# Reading the interface of a ComGG minibinder

The target is the competence protein ComGG from Lactococcus, possibly just one domain of it: MFSMFLQFYLERQIDDARQLRSEKEQLTAELMVSVALKTDLKSQGQIHFDSGDLSYNLLTDSSASSKITDHSSDEKTYQFSIHLKDGANFQIKN

The starting binder has 66 residues: QELLAKSGARKLDPTVVQKLVQLLRRGGASEGAIEFVEEVAERRLESEEEVIAAVNPMLKALDEID

Backbone model:
């Protein structure tokens, strides 16, 4: 009976630590993307941070032929690939 | 013809900053660290180098709540 309480308590502490680590990694990637979006992005490139590397490339949506409104340069969508030094990887589209 | 209003100021995404502050609080970061992040997030940053430099101490604060 007492050993089951200790097992549940320890497992919860381990899960909490893993969740925190996962949340830190996700937010690190999101901050790196937020910074990249505030730079003058080319069609592709790379930005190096102390925490890892961010690579980006412009995605071309289908697009050139059937739009009625004439806008051509305001709708850019990028694929971001983030490789953290702790081994985590993220793919973010924006 | 209308002039397009375009701000040249660079400011970190407030949604990402709010997530950062919430995680720092849950991780037990000091009130001083949280106040620093909130203050930097309100700055208008004029160059790409300033934006990158502003995020480095935020990333450090995030790492320290391990």
């Amino acid at each position: 009976m007492f050993s089951m309480f200790l097992q549940f308590y320890l497992e919860r502490q381990i899960d909490d630590a893993r969740q925190l680590r996962s949340e830190k990694e996700q937010l690190t990637a999101e901050l790196m993307v937020s910074v990249a979006l505030k730079t003058d992005l080319k069609s592709q490139g790379q930005i190096h941070f102390d925490s890892g590397d961010l690579s980006y490339n412009l995605l071309t949506d289908s697009s050139a032929s059937s739009k009625i409104t004439d806008h051509s340069s305001d709708e850019k969508t990028y694929q971001f690939s983030i490789h953290l030094k702790d081994g985590a990887n993220f793919q973010i589209k924006n | 013809q209308e002039l397009l209003a375009k701000s040249g100021a660079r400011k970190l995404d407030p949604t990402v900053v709010q997530k950062l502050v919430q995680l720092l609080r849950r991780g037990g970061a000091s009130e001083g660290a949280i106040e620093f992040v909130e203050e930097v997030a309100e700055r208008r940053l004029e160059s790409e180098e300033e934006v990158i430099a502003a995020v480095n101490p935020m990333l450090k604060a995030l790492d320290e709540i391990d």

The site runs along a helical face of the target, from Leu20 to Lys38. It mixes greasy residues (Leu27, Leu31, Val35) with charged ones (Glu23, Lys24, Glu30), and extends to loop residues Thr39, Asp40, Asp50 and Ser51 and a strand carrying Ile47 and Phe49. The binder meets it with its first and third helices and nearby loops.

All structures and outcomes here are computed, not measured, so real binding may differ. Each round makes replacements in the incumbent, the best binder so far, and is compared with it. Residues belong to the binder unless marked as the target's.

## Arginine 10 to alanine, arginine 26 to glycine, isoleucine 65 to tryptophan

Problem: What follows from trimming two arginines and enlarging a residue in the tail?

Solution: Predicted binding is greatly reduced, and the binder cannot be placed reliably. In the incumbent, Arg10 hydrogen-bonds to the backbone of target Lys38 and pairs with target Asp40, Arg26 pairs with target Glu23, and Ile65 rests on target Lys24. Alanine and glycine cannot form those salt bridges, a plausible cause.

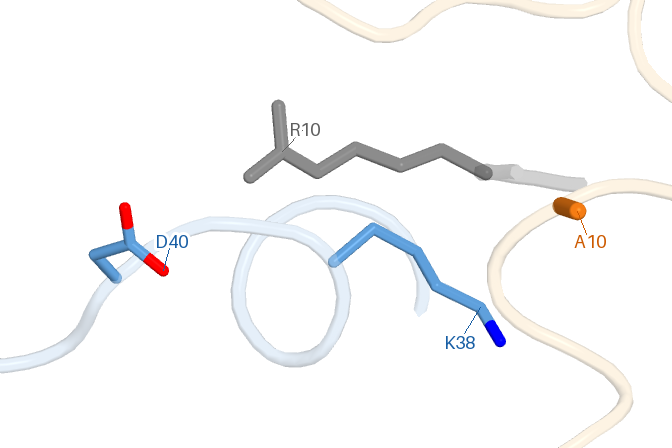
Arginine 10 to alanine, overlaid on the earlier pose near target Lys38 and Asp40, with the old side chain gray, the new one orange and target residues blue. Only one of the repeated predictions is pictured each time, with dashes for its possible hydrogen bonds; the discussion ignores those that don't recur across predictions.

## Aspartate 13 to phenylalanine, valine 16 to threonine

Problem: How does a greasier loop combine with a more polar first helix?

Solution: The variant is expected to be a weaker binder. Position 13 loses its backbone hydrogen bond to target Ser34. Val16 touches target Glu30 and Leu31, whereas Thr16 keeps only Leu31, a hydrophobic neighbor that probably suits its hydroxyl poorly.

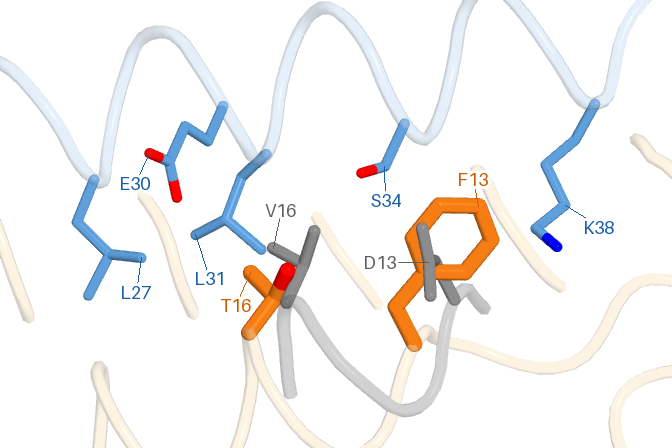
Valine 16 to threonine and aspartate 13 to phenylalanine, near target Glu30, Leu31 and Ser34.

## Arginine 10 to phenylalanine, glutamate 48 to asparagine, leucine 62 to methionine

Problem: What happens when two charges go and the third helix gains a flexible side chain?

Solution: The design badly underperforms in silico, with no dependable pose. Asn48 removes an acid near target Asp40, but Phe10 cannot form the salt bridge to that same residue. Met62 may also fit target Lys24 and Leu27 less well than leucine does.

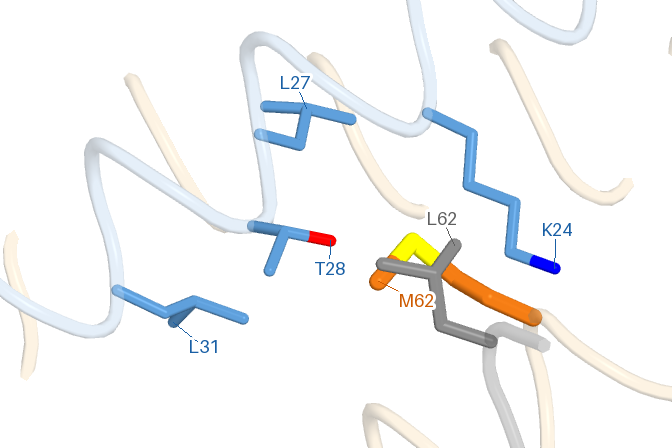
Leucine 62 to methionine, near target Lys24, Leu27, Thr28 and Leu31.

## Arginine 10 to glutamate, leucine 23 to histidine, valine 51 to isoleucine

Problem: How does a charge reversal fare alongside a replacement in each contacting helix?

Solution: The set is predicted to be very damaging, leaving the pose uncertain. Glu10 would face another acid, target Asp40. His23 brings polarity where leucine lies against target Leu20, Glu23, Lys24 and Leu27. The effect of Ile51, replacing a valine on target Val35, cannot be separated.

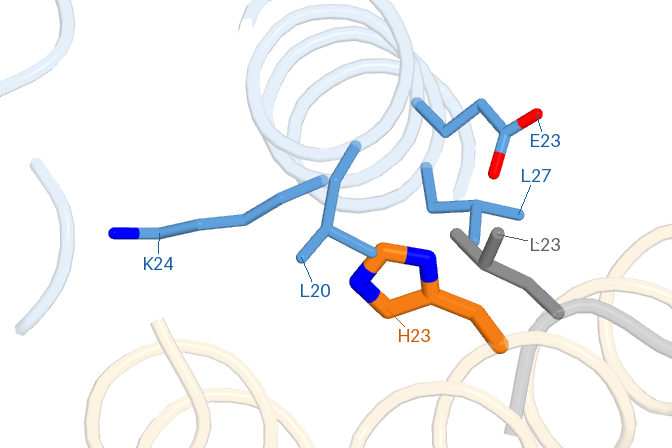
Leucine 23 to histidine, near target Leu20, Glu23, Lys24 and Leu27.

## Arginine 10 to tyrosine, isoleucine 65 to valine

Problem: What do an aromatic hydrogen-bond donor in the loop and a smaller tail residue bring?

Solution: They are expected to reduce affinity sharply, and no trustworthy pose emerges. Valine merely shortens the side chain beside target Lys24, so suspicion falls on tyrosine, which has no charge to offer target Asp40.

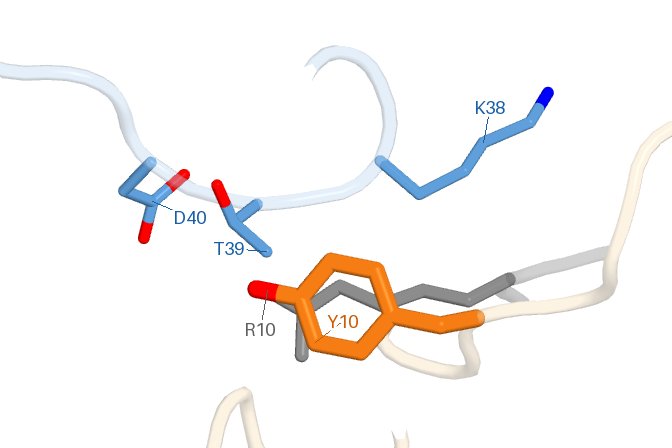
Arginine 10 to tyrosine, near target Lys38, Thr39 and Asp40.

## Serine 7 to aspartate, lysine 11 to glutamine, leucine 23 to phenylalanine

Problem: What comes of a more negative opening loop and a ring on the first helix?

Solution: Predicted binding is improved, and this becomes the incumbent. Phe23 meets the same four target residues as leucine, perhaps covering them more fully, while Ile65 shifts its packing from target Lys24 to target Leu20. Position 7 has no steady contact either way, and Gln11 loses a backbone hydrogen bond to target Lys38. The ring is the likeliest contributor, though it is not tested alone.

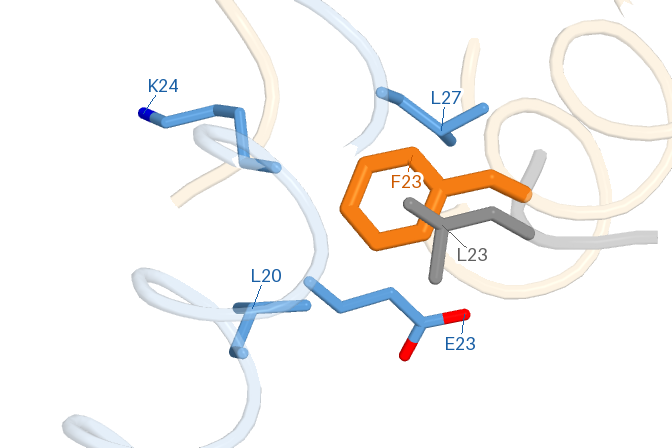
Leucine 23 to phenylalanine, near target Leu20, Glu23, Lys24 and Leu27.

## Arginine 10 to tyrosine, valine 16 to methionine, isoleucine 65 to valine

Problem: How does the earlier pair behave in this incumbent, joined by a longer residue 16?

Solution: The variant is expected to be a far weaker binder. Tyr10 only grazes target Lys38, losing both of arginine's polar bonds, the most likely cause. Met16 keeps valine's partners. Val65 stays on target Leu20 but lacks the incumbent's backbone hydrogen bond to target Lys24.

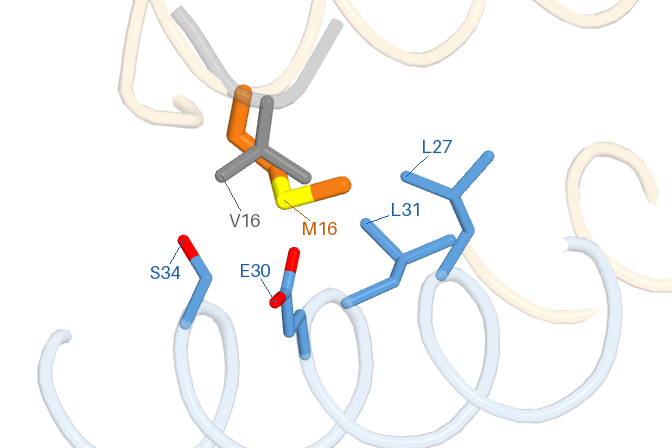
Valine 16 to methionine, near target Leu27, Glu30, Leu31 and Ser34.

## Leucine 20 to isoleucine, phenylalanine 23 to glutamine

Problem: How does the first helix respond to different branching and an amide?

Solution: Predicted binding is steeply reduced, with no reliable placement. Glutamine is probably a poor substitute for a ring lying on target Leu20 and Leu27. Isoleucine, less suited to helices, may also disturb the contact Leu20 makes with target Leu31.

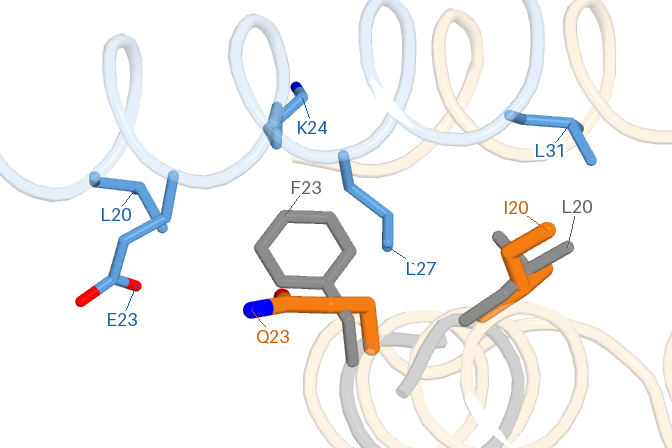
Phenylalanine 23 to glutamine and leucine 20 to isoleucine, near target Leu20, Glu23, Lys24, Leu27 and Leu31.

## Leucine 12 to valine, lysine 19 to arginine

Problem: What do two conservative replacements do?

Solution: The pair underperforms in silico. Arg19 preserves lysine's salt bridge to target Glu30 and its contact with target Leu27. In the loop, Leu12 reaches target Val35, but the shorter valine only brushes target Leu31 and Ser34, which may explain the decline.

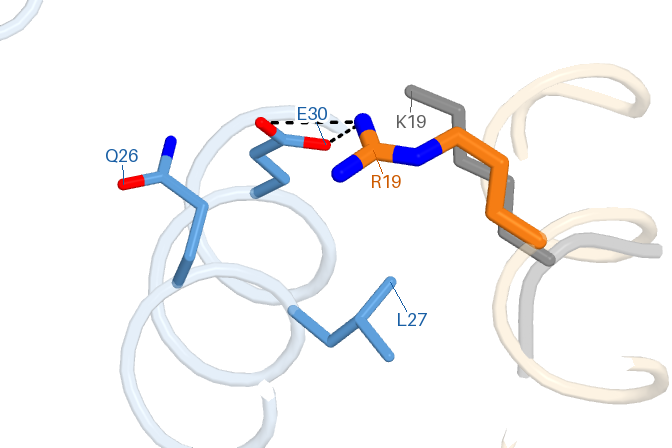
Lysine 19 to arginine, near target Gln26, Leu27 and Glu30.

## Glutamate 48 to proline, valine 51 to leucine

Problem: What is the effect of a proline and a leucine early in the third helix?

Solution: The pair is predicted to be advantageous and is carried forward. Pro48 stays against target Thr39, giving up a hydrogen bond to the backbone of target Asp40 but also removing a like charge beside it. Leu51 keeps contact with target Val35 and Lys38. Less repulsion and leucine's preference for helices could both contribute.

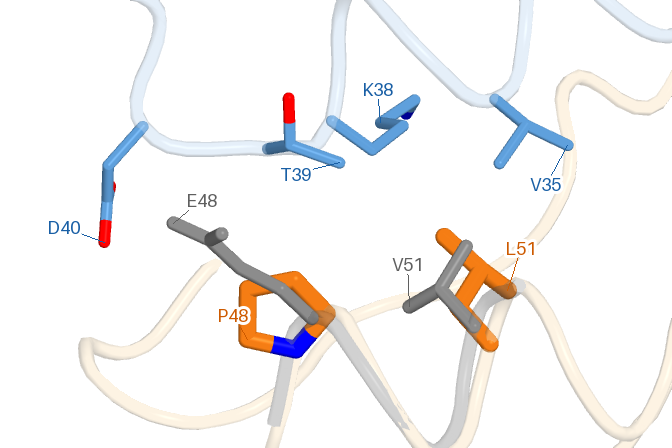
Glutamate 48 to proline and valine 51 to leucine, near target Val35, Lys38, Thr39 and Asp40.

## Aspartate 13 to methionine, phenylalanine 23 to tyrosine, isoleucine 65 to leucine

Problem: How do a nonpolar loop residue, a ring hydroxyl and a rebranched tail add up?

Solution: They are expected to reduce affinity greatly. Met13 gains packing and a backbone hydrogen bond at target Ser34, but Tyr23 loses target Leu20 and Leu65 has no steady contact. The backbone hydrogen bonds from positions 63 and 65 to target Lys24 disappear, suggesting that this end loosens.

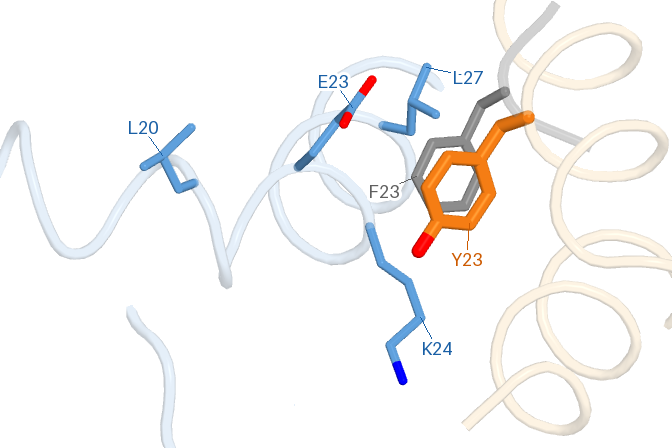
Phenylalanine 23 to tyrosine, near target Leu20, Glu23, Lys24 and Leu27.

## Aspartate 13 to glutamine, isoleucine 65 to leucine

Problem: What happens with the same tail replacement when Phe23 stays and residue 13 is an amide?

Solution: Predicted binding is again much reduced. Gln13 gains a backbone hydrogen bond to target Ser34, yet the tail still lets go of target Leu20 and Lys24. Leu65 is the natural suspect, although both rounds also remove Asp13.

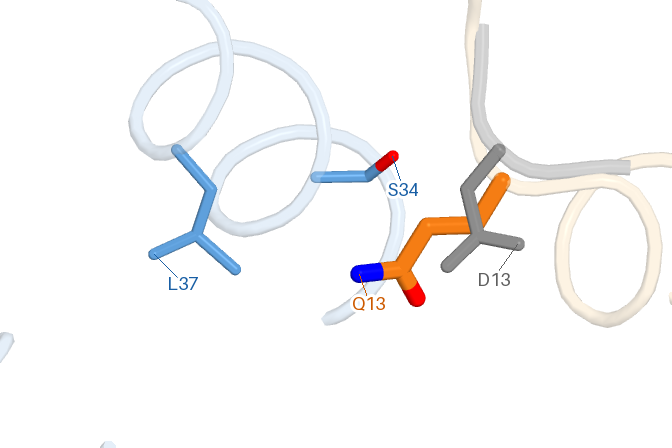
Aspartate 13 to glutamine, near target Ser34 and Leu37.

## Leucine 62 to serine, aspartate 66 to glutamate

Problem: What follows from a small polar residue late in the third helix and a longer terminal acid?

Solution: The combination is predicted to be severely damaging. Leu62 covers target Lys24, Leu27 and Thr28, whereas serine scarcely reaches Lys24, and both backbone hydrogen bonds to that lysine vanish. Position 66 has little contact to lose, so the missing hydrophobic bulk probably matters more.

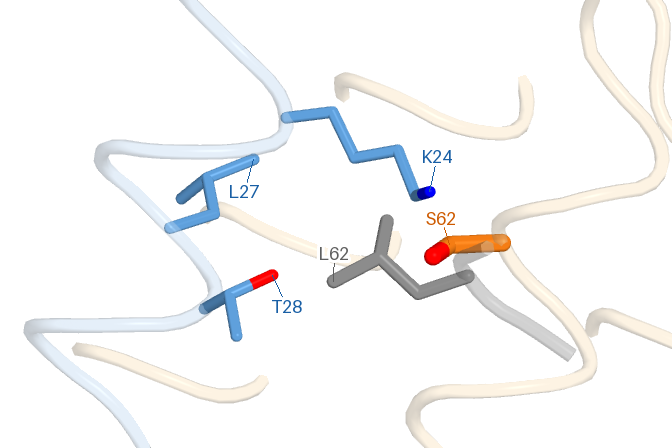
Leucine 62 to serine, near target Lys24, Leu27 and Thr28.

## Leucine 59 to isoleucine, isoleucine 65 to valine

Problem: How do two subtle changes of shape, in the third helix and the tail, fare?

Solution: The variant is expected to be a stronger binder and becomes the incumbent. Ile59 keeps target Thr28, Leu31 and Ser51 but leaves target Phe49. Val65 holds target Leu20 and the backbone hydrogen bond to target Lys24, and now packs against that lysine too. Asn56 gains a hydrogen bond to target Asp50. Some nearby contacts fade, so the benefit may lie in how the helix sits.

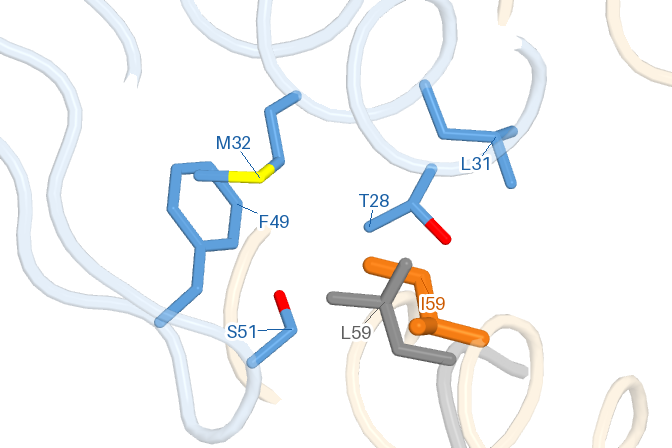
Leucine 59 to isoleucine, near target Thr28, Leu31, Phe49 and Ser51.

## Lysine 19 to arginine, leucine 20 to isoleucine, isoleucine 59 to leucine

Problem: What does restoring Leu59 do alongside two replacements in the first helix?

Solution: Predicted binding is reduced. Arg19 adds contact with target Leu27, Ile20 settles onto target Leu27 and Leu31, and Leu59 regains target Phe49. However, Asn56 loses its bond to target Asp50 and Leu62 leaves target Leu27. Local gains apparently fail to offset losses elsewhere.

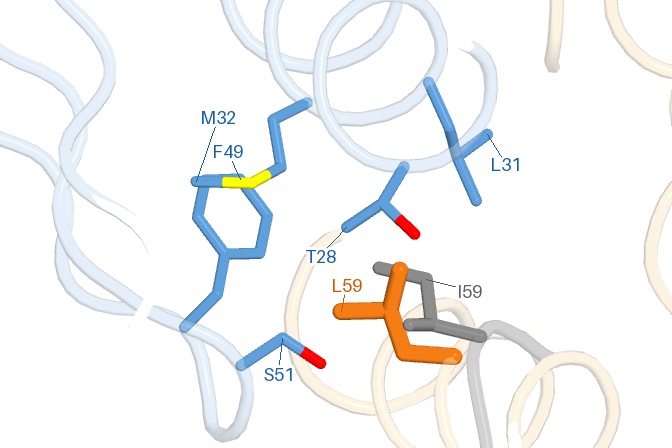
Isoleucine 59 to leucine, near target Thr28, Leu31, Phe49 and Ser51.

## Arginine 10 to tyrosine, valine 16 to methionine, isoleucine 59 to leucine

Problem: How does Leu59 fare with tyrosine in the loop and methionine in the first helix?

Solution: This design underperforms in silico. Tyr10 leans on target Lys38 but loses the hydrogen bond there and the salt bridge to target Asp40. Met16 extends to target Ser34, and Leu59 again reaches target Phe49. Those missing polar bonds are a likely cost, though Leu59 may share the blame.

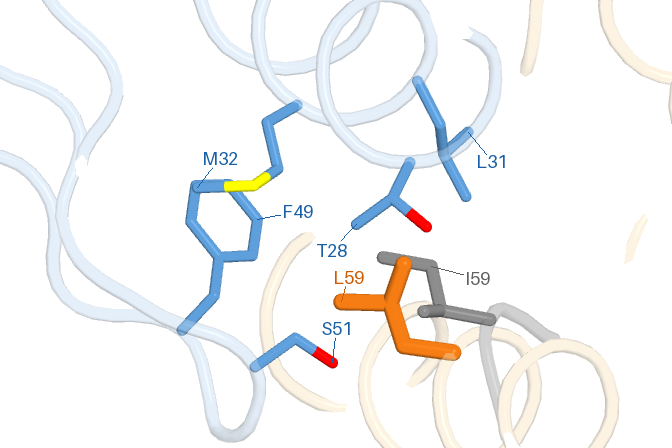
Isoleucine 59 to leucine, beside target Thr28, Leu31, Met32, Phe49 and Ser51.

## Leucine 3 to phenylalanine, valine 16 to methionine

Problem: What does Met16 do when paired with a ring near the binder's start?

Solution: Predicted binding is essentially unchanged, so the incumbent stays. Neither residue at position 3 contacts the target steadily. Met16 adds target Ser34, while other contacts come and go. Methionine thus seems tolerated, pointing to its companions as the cause of the earlier declines.

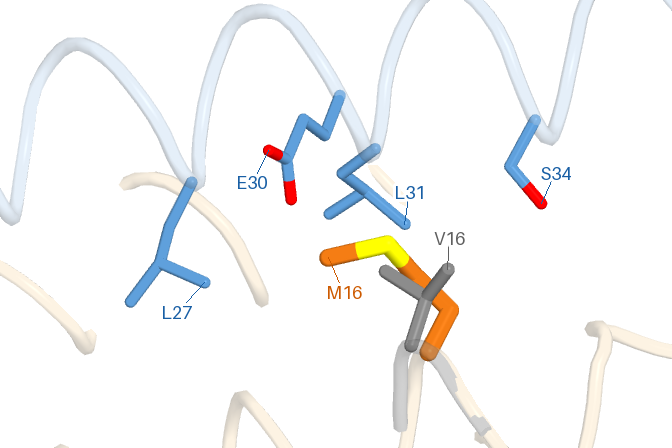
Valine 16 to methionine, near target Leu27, Glu30, Leu31 and Ser34.

## What the target wants

The best design carries Asp7, Gln11, Phe23, Pro48, Leu51, Ile59 and Val65. It far outperforms the start in silico, with a confidently predicted interface: QELLAKDGARQLDPTVVQKLVQFLRRGGASEGAIEFVEEVAERRLESPEELIAAVNPMIKALDEVD

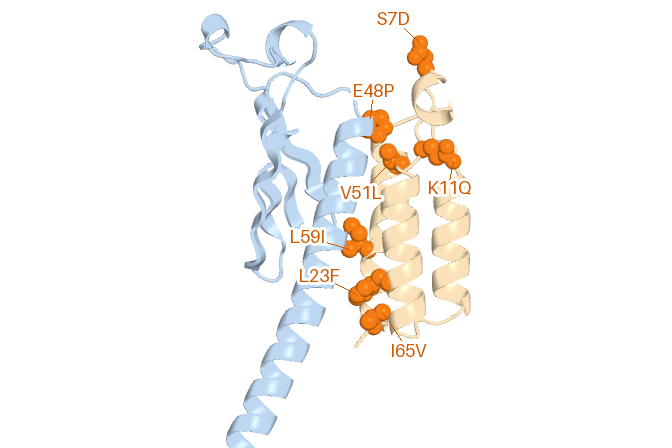
The final complex, with the target pale blue, the binder pale orange and side chains that differ from the start as orange spheres.

The predictions favor a hydrophobic strip along the target's helix: Phe23 over target Leu20 and Leu27, valine or methionine at 16 and Ile59 on target Leu31, Leu51 on target Val35, and Leu62 and Val65 against target Lys24. Ile52, Val55 and Asn56, never varied, extend the interface toward target Phe49 and Asp50.

At the edges, they favor charges that complement the target: Arg10 for target Asp40, Lys19 for target Glu30, and uncharged proline at 48. Every variant lacking Arg10 is predicted to bind more weakly. Also disfavored are polar residues at 16, 23 or 62, leucine at 65, a shorter residue 12 and the loss of Asp13. Because replacements always come in groups, each preference remains an inference.